Engineer: A phenylalanine on a loop stands out in this site on a sigma-70 family RNA polymerase sigma factor from Planctomycetota.

The target sequence is: MDRNEQLAILWTGAQPVVAGYIRSVVRDFHQSQDVLQQTAVALVRKFDDYDPDRPFVTWAIGIAKLEILRHRRSCASDRLQFSETLIGQIGEEYERLSAQADRSSEALLTCLDQVVGRSRRALELRYRENLKPAQIAVHLRMDAGAVRVMLHRARAALRQCIERRLGGEAQK

The starting minibinder is: SLDGFAFLLIFLIYFEFNYGSYDIEELIPLFFIVKVLKRELKNKKISKKERKDYKKQYKIYKKAYDTAKKEIEKDL

The predicted pose of the binder on its target:
């Protein structure tokens, strides 16, 4: 596989986690977008340094941390800033979430396949098309309160399904 | 825990559906801020200045987190 294609695939998978991390520690939206862009550029430039035996998210969070700290120095403390220690610890929590999410993704897909009918359509409208329950109600010709209950029950069922599958794994 | 798994499930839904990765609902970013600040406030080795700063930040971000969580629950 071409180096640029490999990086594109890895970055596509990691970008939501890295963006979340940056958003946690760079609270201004526009500045967080700038830091994310700077991180993406740094990942391209440094990809030859990436150890493929290491999770890409872990490496990408490390690069993002460097760009966050660079941004922090250039902004001078005009507000209460997170300490370098806190920035690092938040990054570690995102790494842990990503590792757990990777282990959970197959279970989620399997469990999601079991959701059918209007419940599945509502989940798709909510999470793929970014519609709020009132908009979903219009699409499905339902009461908005009924949509909220249906989504709540669908999410609870998914949670229980995933917990059963991961609980079996945890018993090994 | 069930609470930790519930947030992982929310994250997985956003991640798996390619739910706008930059859609700032604030819940996930705020969750991580609050979690780490709460842990650091229990760390006996932090300085008095750090403790004061983290407590101030915790108050601000905990309130923001609780507000965002209520908004998500309304959108159920």
């Amino acid at each position: 596989m071409d180096r640029n294609e490999q990086l594109a695939i890895l970055w596509t998978g990691a970008q939501p986690v890295v963006a979340g991390y940056i958003r946690s520690v760079v609270r201004d939206f526009h500045q967080s977008q700038d830091v994310l862009q700077q991180t993406a550029v740094a990942l391209v430039r440094k990809f030859d340094d990436y150890d493929p035996d290491r999770p890409f998210v872990t490496w990408a969070i490390g690069i993002a941390k460097l760009e966050i700290l660079r941004h922090r120095r250039s902004c001078a403390s005009d507000r209460l800033q997170f300490s370098e220690t806190l920035i690092g610890q938040i990054g570690e929590e995102y790494e842990r979430l990503s590792a757990q999410a990777d282990r959970s993704s197959e279970a989620l897909l399997t469990c999601l396949d079991q959701v059918v009918g209007r419940s599945r359509r509502a989940l798709e409208l909510r999470y793929r098309e970014n519609l709020k329950p009132a908009q979903i109600a219009v699409h499905l010709r339902m009461d908005a309160g009924a949509v909220r209950v249906m989504l709540h029950r669908a999410r609870a069922a998914l949670r229980q399904c995933i917990e059963r599958r991961l609980g079996g794994e945890a018993q090994k | 825990s069930l609470d930790g798994f519930a947030f992982l499930l929310i994250f997985l839904i956003y991640f798996e559906f390619n739910y706008g990765s930059y859609d700032i609902e604030e819940l996930i970013p705020l969750f991580f801020i609050v979690k780490v600040l709460k842990r650091e406030l229990k760390n006996k080795k932090i300085s008095k200045k750090e403790r004061k700063d983290y407590k101030k930040q915790y108050k601000i971000y905990k309130k923001a987190y609780d507000t965002a969580k209520k908004e998500i629950e309304k959108d159920l």

How do they meet?

Analyst: The binder's Ile33, Gln57 and Tyr61 surround that residue, target Phe82. Binder helix 2 makes most of the interface, combining hydrophobic packing with salt bridges to target Arg23, Arg27 and Glu93. All structures and effects on binding here are computed predictions, not measurements.

Engineer: What does Y14F/E26I/P29I do?

Analyst: Predicted binding is much weaker. The pose shifts, and binder Phe14 gains target Leu108 and Leu109. On helix 2, Ile26 loses the salt bridges to target Arg23 and Arg27, and Ile29 loses a backbone hydrogen bond to target Ser24. No single edit can be blamed.

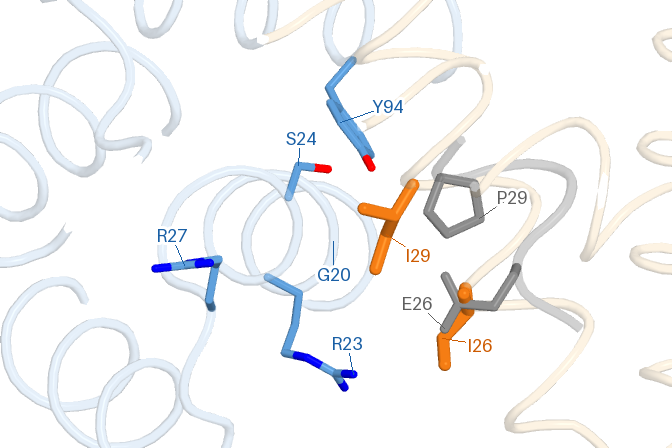
P29I and E26I, with old side chains gray and new ones orange, near target Gly20, Arg23, Ser24, Arg27 and Tyr94 in blue. The close-ups each come from a single predicted structure, whose polar contacts are dashed; only those that persist from model to model count as bonds in the text.

Engineer: And D3K/E40K/K56R?

Analyst: This design is expected to be a much weaker binder. Binder Lys3 pairs with target Asp102 and Lys40 keeps the hydrogen bond to target Gln89, but helix 3 loses its hydrogen bonds to target Gln81 and Ser83. Loosening that loop may outweigh the new salt bridge.

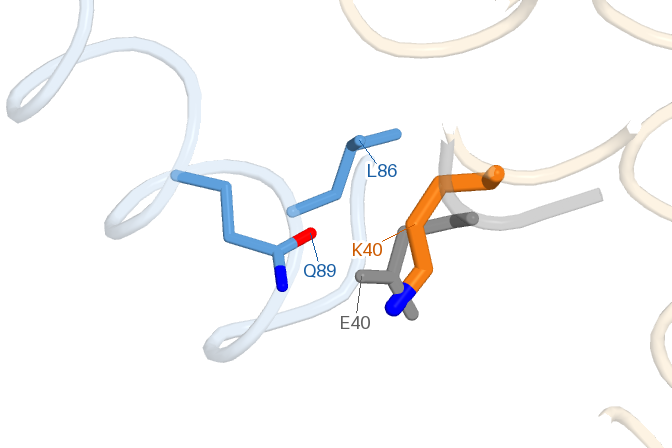
E40K beside target Leu86 and Gln89.

Engineer: What about F5Y/E26R/E40L?

Analyst: Predicted binding is about the same, so the start remains the working design. Binder Tyr5 makes no lasting contact, and Leu40 packs against target Leu86 and Gln89 without the hydrogen bond. Binder Arg26 gives up the salt bridges, suggesting they are dispensable in this shifted pose.

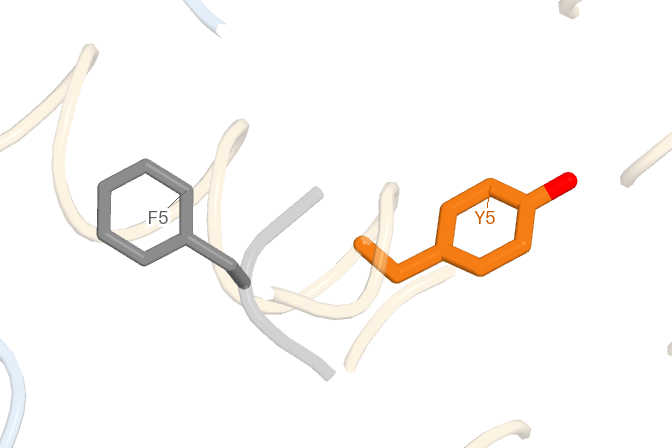
F5Y, with the old binder overlaid on the new pose and no target residue nearby.

Engineer: How does L12F/I24M/D53E fare?

Analyst: Predicted binding hardly changes, and the edits are dropped. Phe12, on binder helix 1, reaches target Tyr127 without evident benefit. Binder positions 24 and 53 stay off the interface.

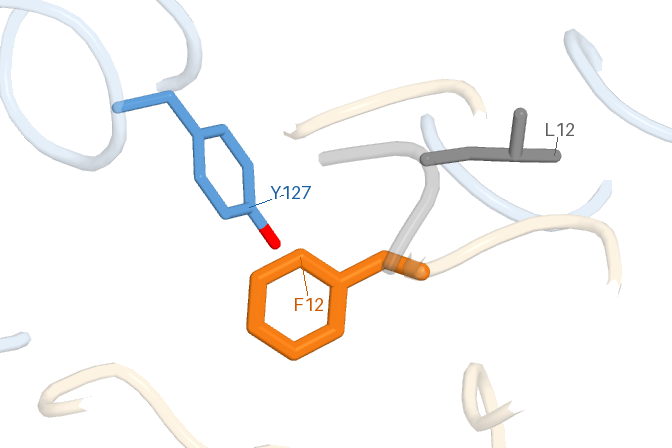
L12F near target Tyr127, with the old binder overlaid.

Engineer: And F11Y/Y22P/P29M?

Analyst: Predicted binding is stronger, and this becomes the working design. Binder Tyr11 leaves target Val17 and Leu97, Pro22 grazes target Asn130, and Met29 lies against target Arg23 and Ser24 without the backbone hydrogen bond. As the pose shifts, binder Glu25 pairs with target Arg23 and Glu40 meets target Leu86. The gain may come from this overall reseating.

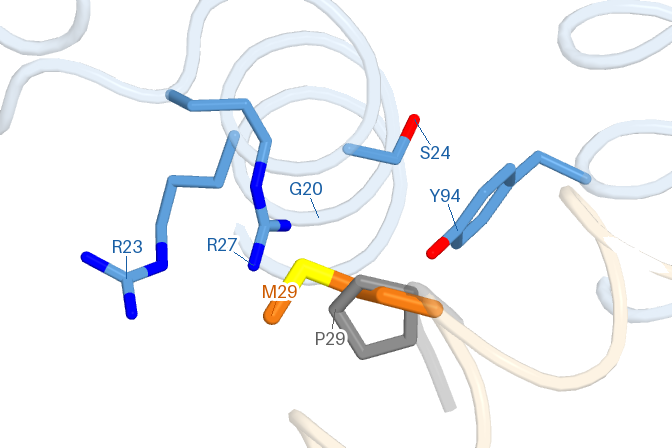
P29M among target Gly20, Arg23, Ser24, Arg27 and Tyr94.

Engineer: What comes of L9F/I28L/D75E?

Analyst: It is expected to bind about equally well, so the working design stays. Binder Phe9 gains target Leu108 and Tyr127, and Leu28 settles against target Leu97, while Glu75 loses target Lys132 and Pro133. These changes may cancel.

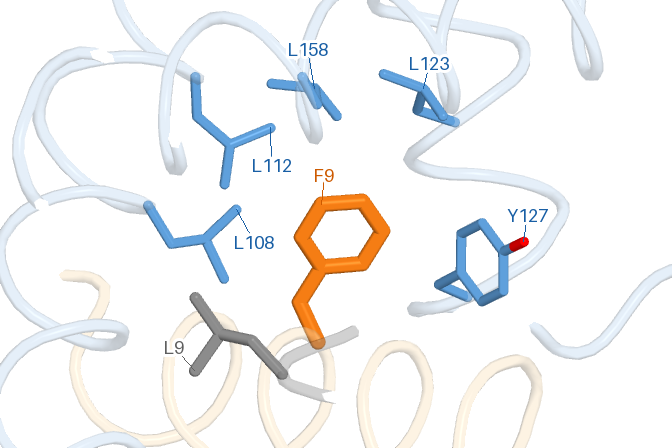
L9F near target Leu108, Leu112 and Tyr127, with the old binder overlaid.

Engineer: And K35N/K56V/D75M?

Analyst: That is expected to be a weaker binder. Short, neutral Asn35 on binder helix 2 loses the salt bridge to target Glu93, a plausible cost. However, binder Met75 also trades target Lys132 and Pro133 for a backbone hydrogen bond to target Arg126.

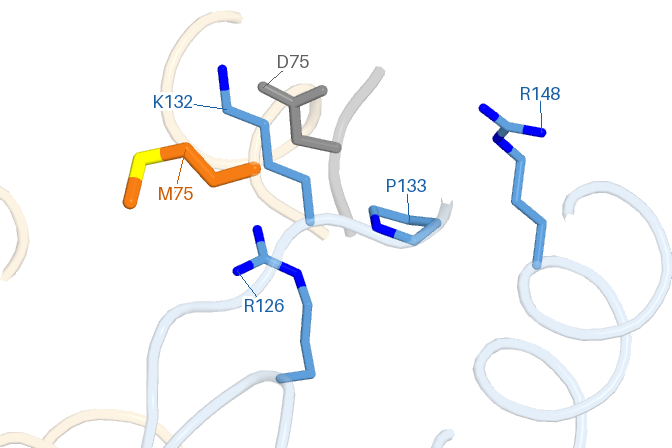
D75M beside target Arg126, Lys132, Pro133 and Arg148.

Engineer: What about A6D/R39N/E40F?

Analyst: Predicted binding is weaker. Binder Asp6 pairs with target Arg159, but Asn39 loses the salt bridge to target Glu93, and Phe40 keeps target Thr85 while losing Leu86 and Gln89. The long polar side chains probably suit this stretch better.

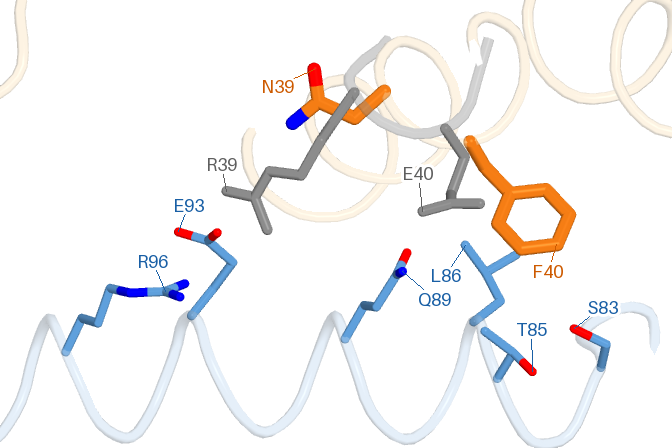
E40F and R39N near target Thr85, Leu86, Gln89, Glu93 and Arg96.

Engineer: How about I10L/I13L/I28V?

Analyst: This is expected to be a stronger binder, and it becomes the working design. The old isoleucines only brush the target, whereas binder Leu10 and Leu13 rest against target Tyr127, and Val28 against target Tyr94. Binder Glu16 and Phe17 also gain target Leu108 and Leu112, respectively. Leucine branches farther from the backbone than isoleucine, which may help helix 1 fit, though no edit is isolated.

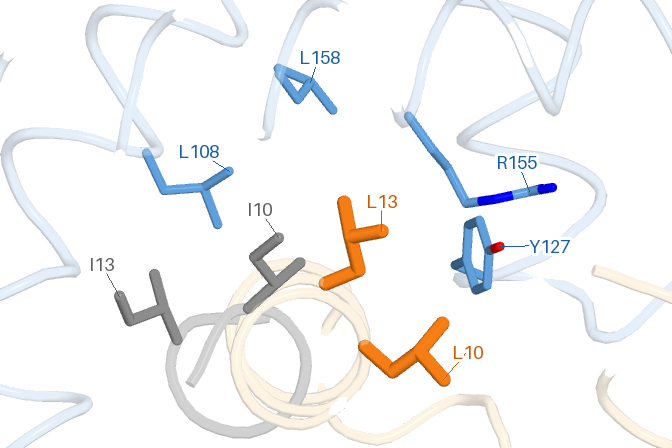
I13L and I10L near target Leu108, Tyr127, Arg155 and Leu158, with the old binder overlaid.

Engineer: And E16K/D75A/L76Q?

Analyst: Here predicted binding is weaker. Binder Lys16 leaves target Leu108 and Leu109 to pair with Asp102, and binder Phe17 loses most of its packing. At the binder's tail, Ala75 only skims target Pro133, and Gln76 retains just the backbone hydrogen bond to target Arg155. The new charge pair seems a poor exchange.

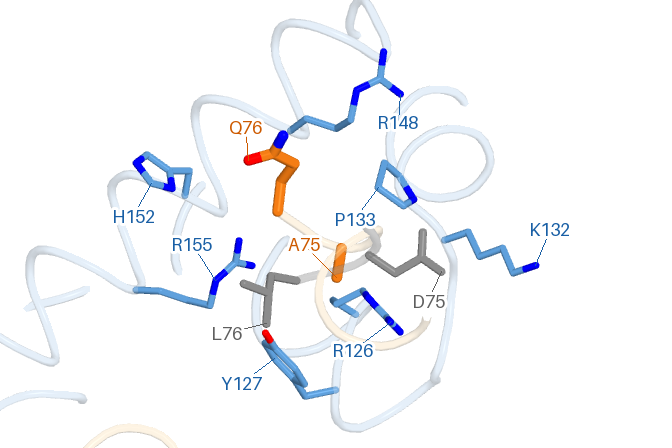
L76Q and D75A near target Arg126, Pro133 and Arg155.

Engineer: What does F7W/F17Y/K56V do?

Analyst: It is expected to be a weaker binder. The pose changes: binder position 7 moves from target Leu97 to Leu158 and Arg159, and position 17 leaves target Leu112, Glu124, Tyr127 and Arg128 for Val17. The larger ring or the added hydroxyl may not fit the earlier arrangement.

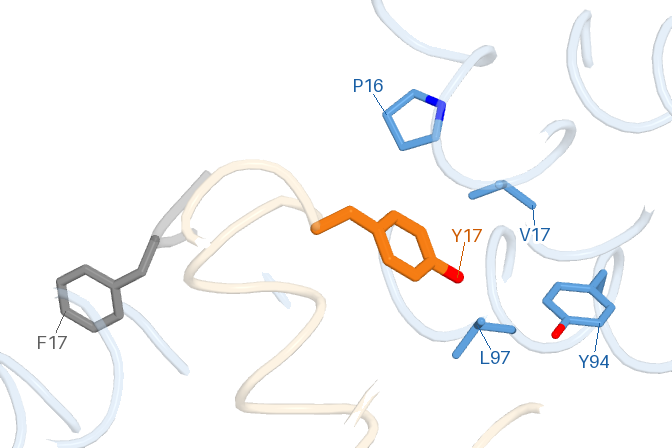
F17Y near target Pro16, Val17, Tyr94 and Leu97, with the old binder overlaid.

Engineer: And Y19L/V36A/D75S?

Analyst: Predicted binding is far weaker. Ala36, on binder helix 2, keeps target Gln89 and Ile90 but no longer reaches Leu86, possibly leaving a hydrophobic gap. Binder Leu19 also moves from target Pro16 to Arg128, and Ser75 swaps target Pro133 for a hydrogen bond to Arg126, so the cause is uncertain.

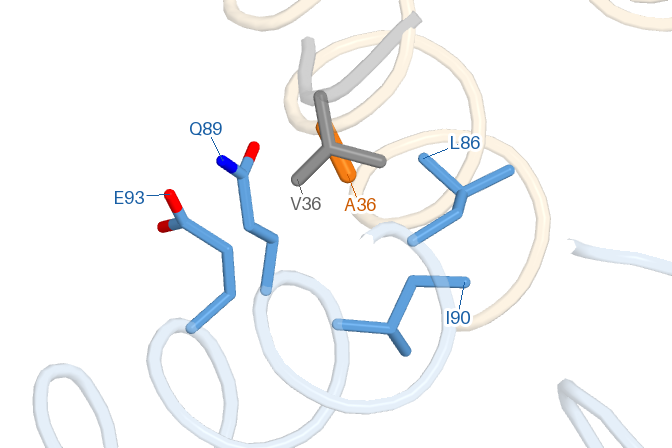
V36A among target Leu86, Gln89, Ile90 and Glu93.

Engineer: What about F17P/D75A/L76A?

Analyst: A much weaker binder is expected. Pro17, in the binder loop after helix 1, loses all the phenylalanine's contacts, and the tail alanines only graze target residues such as Pro133 and Arg155. The smaller side chains probably bury too little surface.

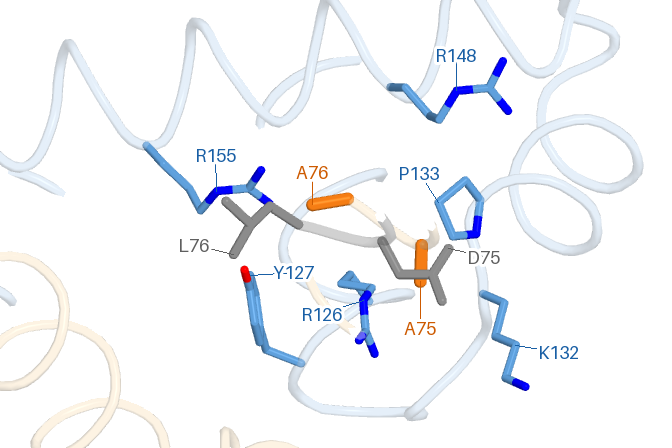
D75A and L76A near target Arg126, Pro133, Arg148 and Arg155.

Engineer: How does Y11F/E16N/F32I fare?

Analyst: Its predicted binding is weaker. Binder Ile32 keeps target Glu93, Tyr94 and Leu97 and adds Ile90. But the pose shifts, binder Phe11 moves from target Leu97 and Ala101 to Leu108, and binder Asn16 loses target Leu108 and Leu109. Displacement of helix 1 may be responsible.

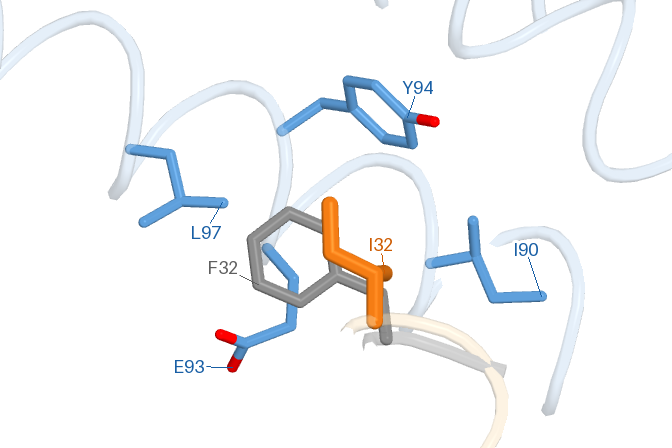
F32I beside target Ile90, Glu93, Tyr94 and Leu97.

Engineer: And L13K/G20S/V28Y?

Analyst: This design is expected to be a weaker binder. Binder Tyr28 adds target Leu97, but Lys13 leaves target Tyr127 and Ser20 holds no contact. In the altered pose, the binder's N-terminal end also loses target Arg159 and Ile162. A charge may be a poor substitute for leucine against the target's aromatic ring.

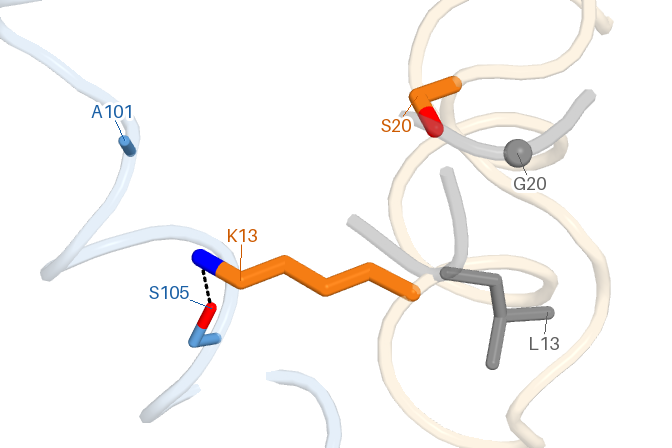
L13K and G20S with target Ala101 and Ser105, and the old binder overlaid.

Engineer: Which design comes out best?

Analyst: The one carrying F11Y/Y22P/P29M and I10L/I13L/I28V. Its interface is confidently modelled, and predicted binding is much stronger than at the start.

Its sequence is: SLDGFAFLLLYLLYFEFNYGSPDIEELVMLFFIVKVLKRELKNKKISKKERKDYKKQYKIYKKAYDTAKKEIEKDL

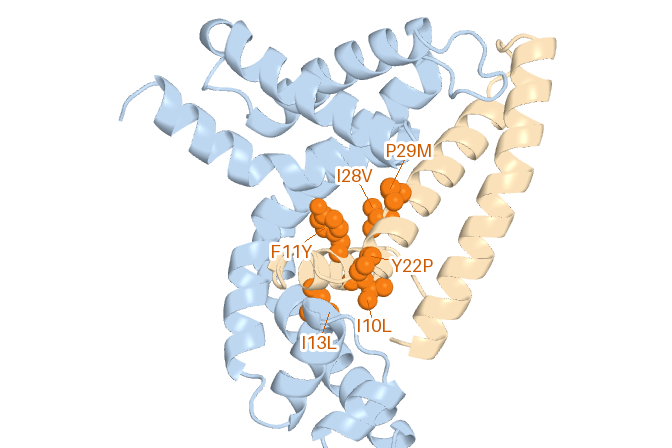
The final complex, with the target pale blue, the binder pale orange and side chains that differ from the start as orange spheres.

Engineer: What does this target want from a binder?

Analyst: The predictions favor broad hydrophobic packing, though combined edits make each preference an inference. Binder Leu10, Leu13 and Phe17 gather around target Tyr127, and the long side chain of binder Glu16 covers target Leu108 and Leu109. On binder helix 2, Val28 meets target Tyr94, Met29 meets target Arg23 and Ser24, and Val36 meets target Leu86 and Ile90. At the tail, binder Leu76 lies against target Arg155.

They also favor basic residues at binder positions 35 and 39 opposite target Glu93, and hydrogen bonds from helix 3 to the loop around target Phe82. They disfavor shrinking binder Val36 or Leu76, replacing its Phe17, or placing lysine at its positions 13, 16 or 40. Designs that gain a salt bridge through an edited side chain while giving up established contacts are consistently predicted to bind more weakly.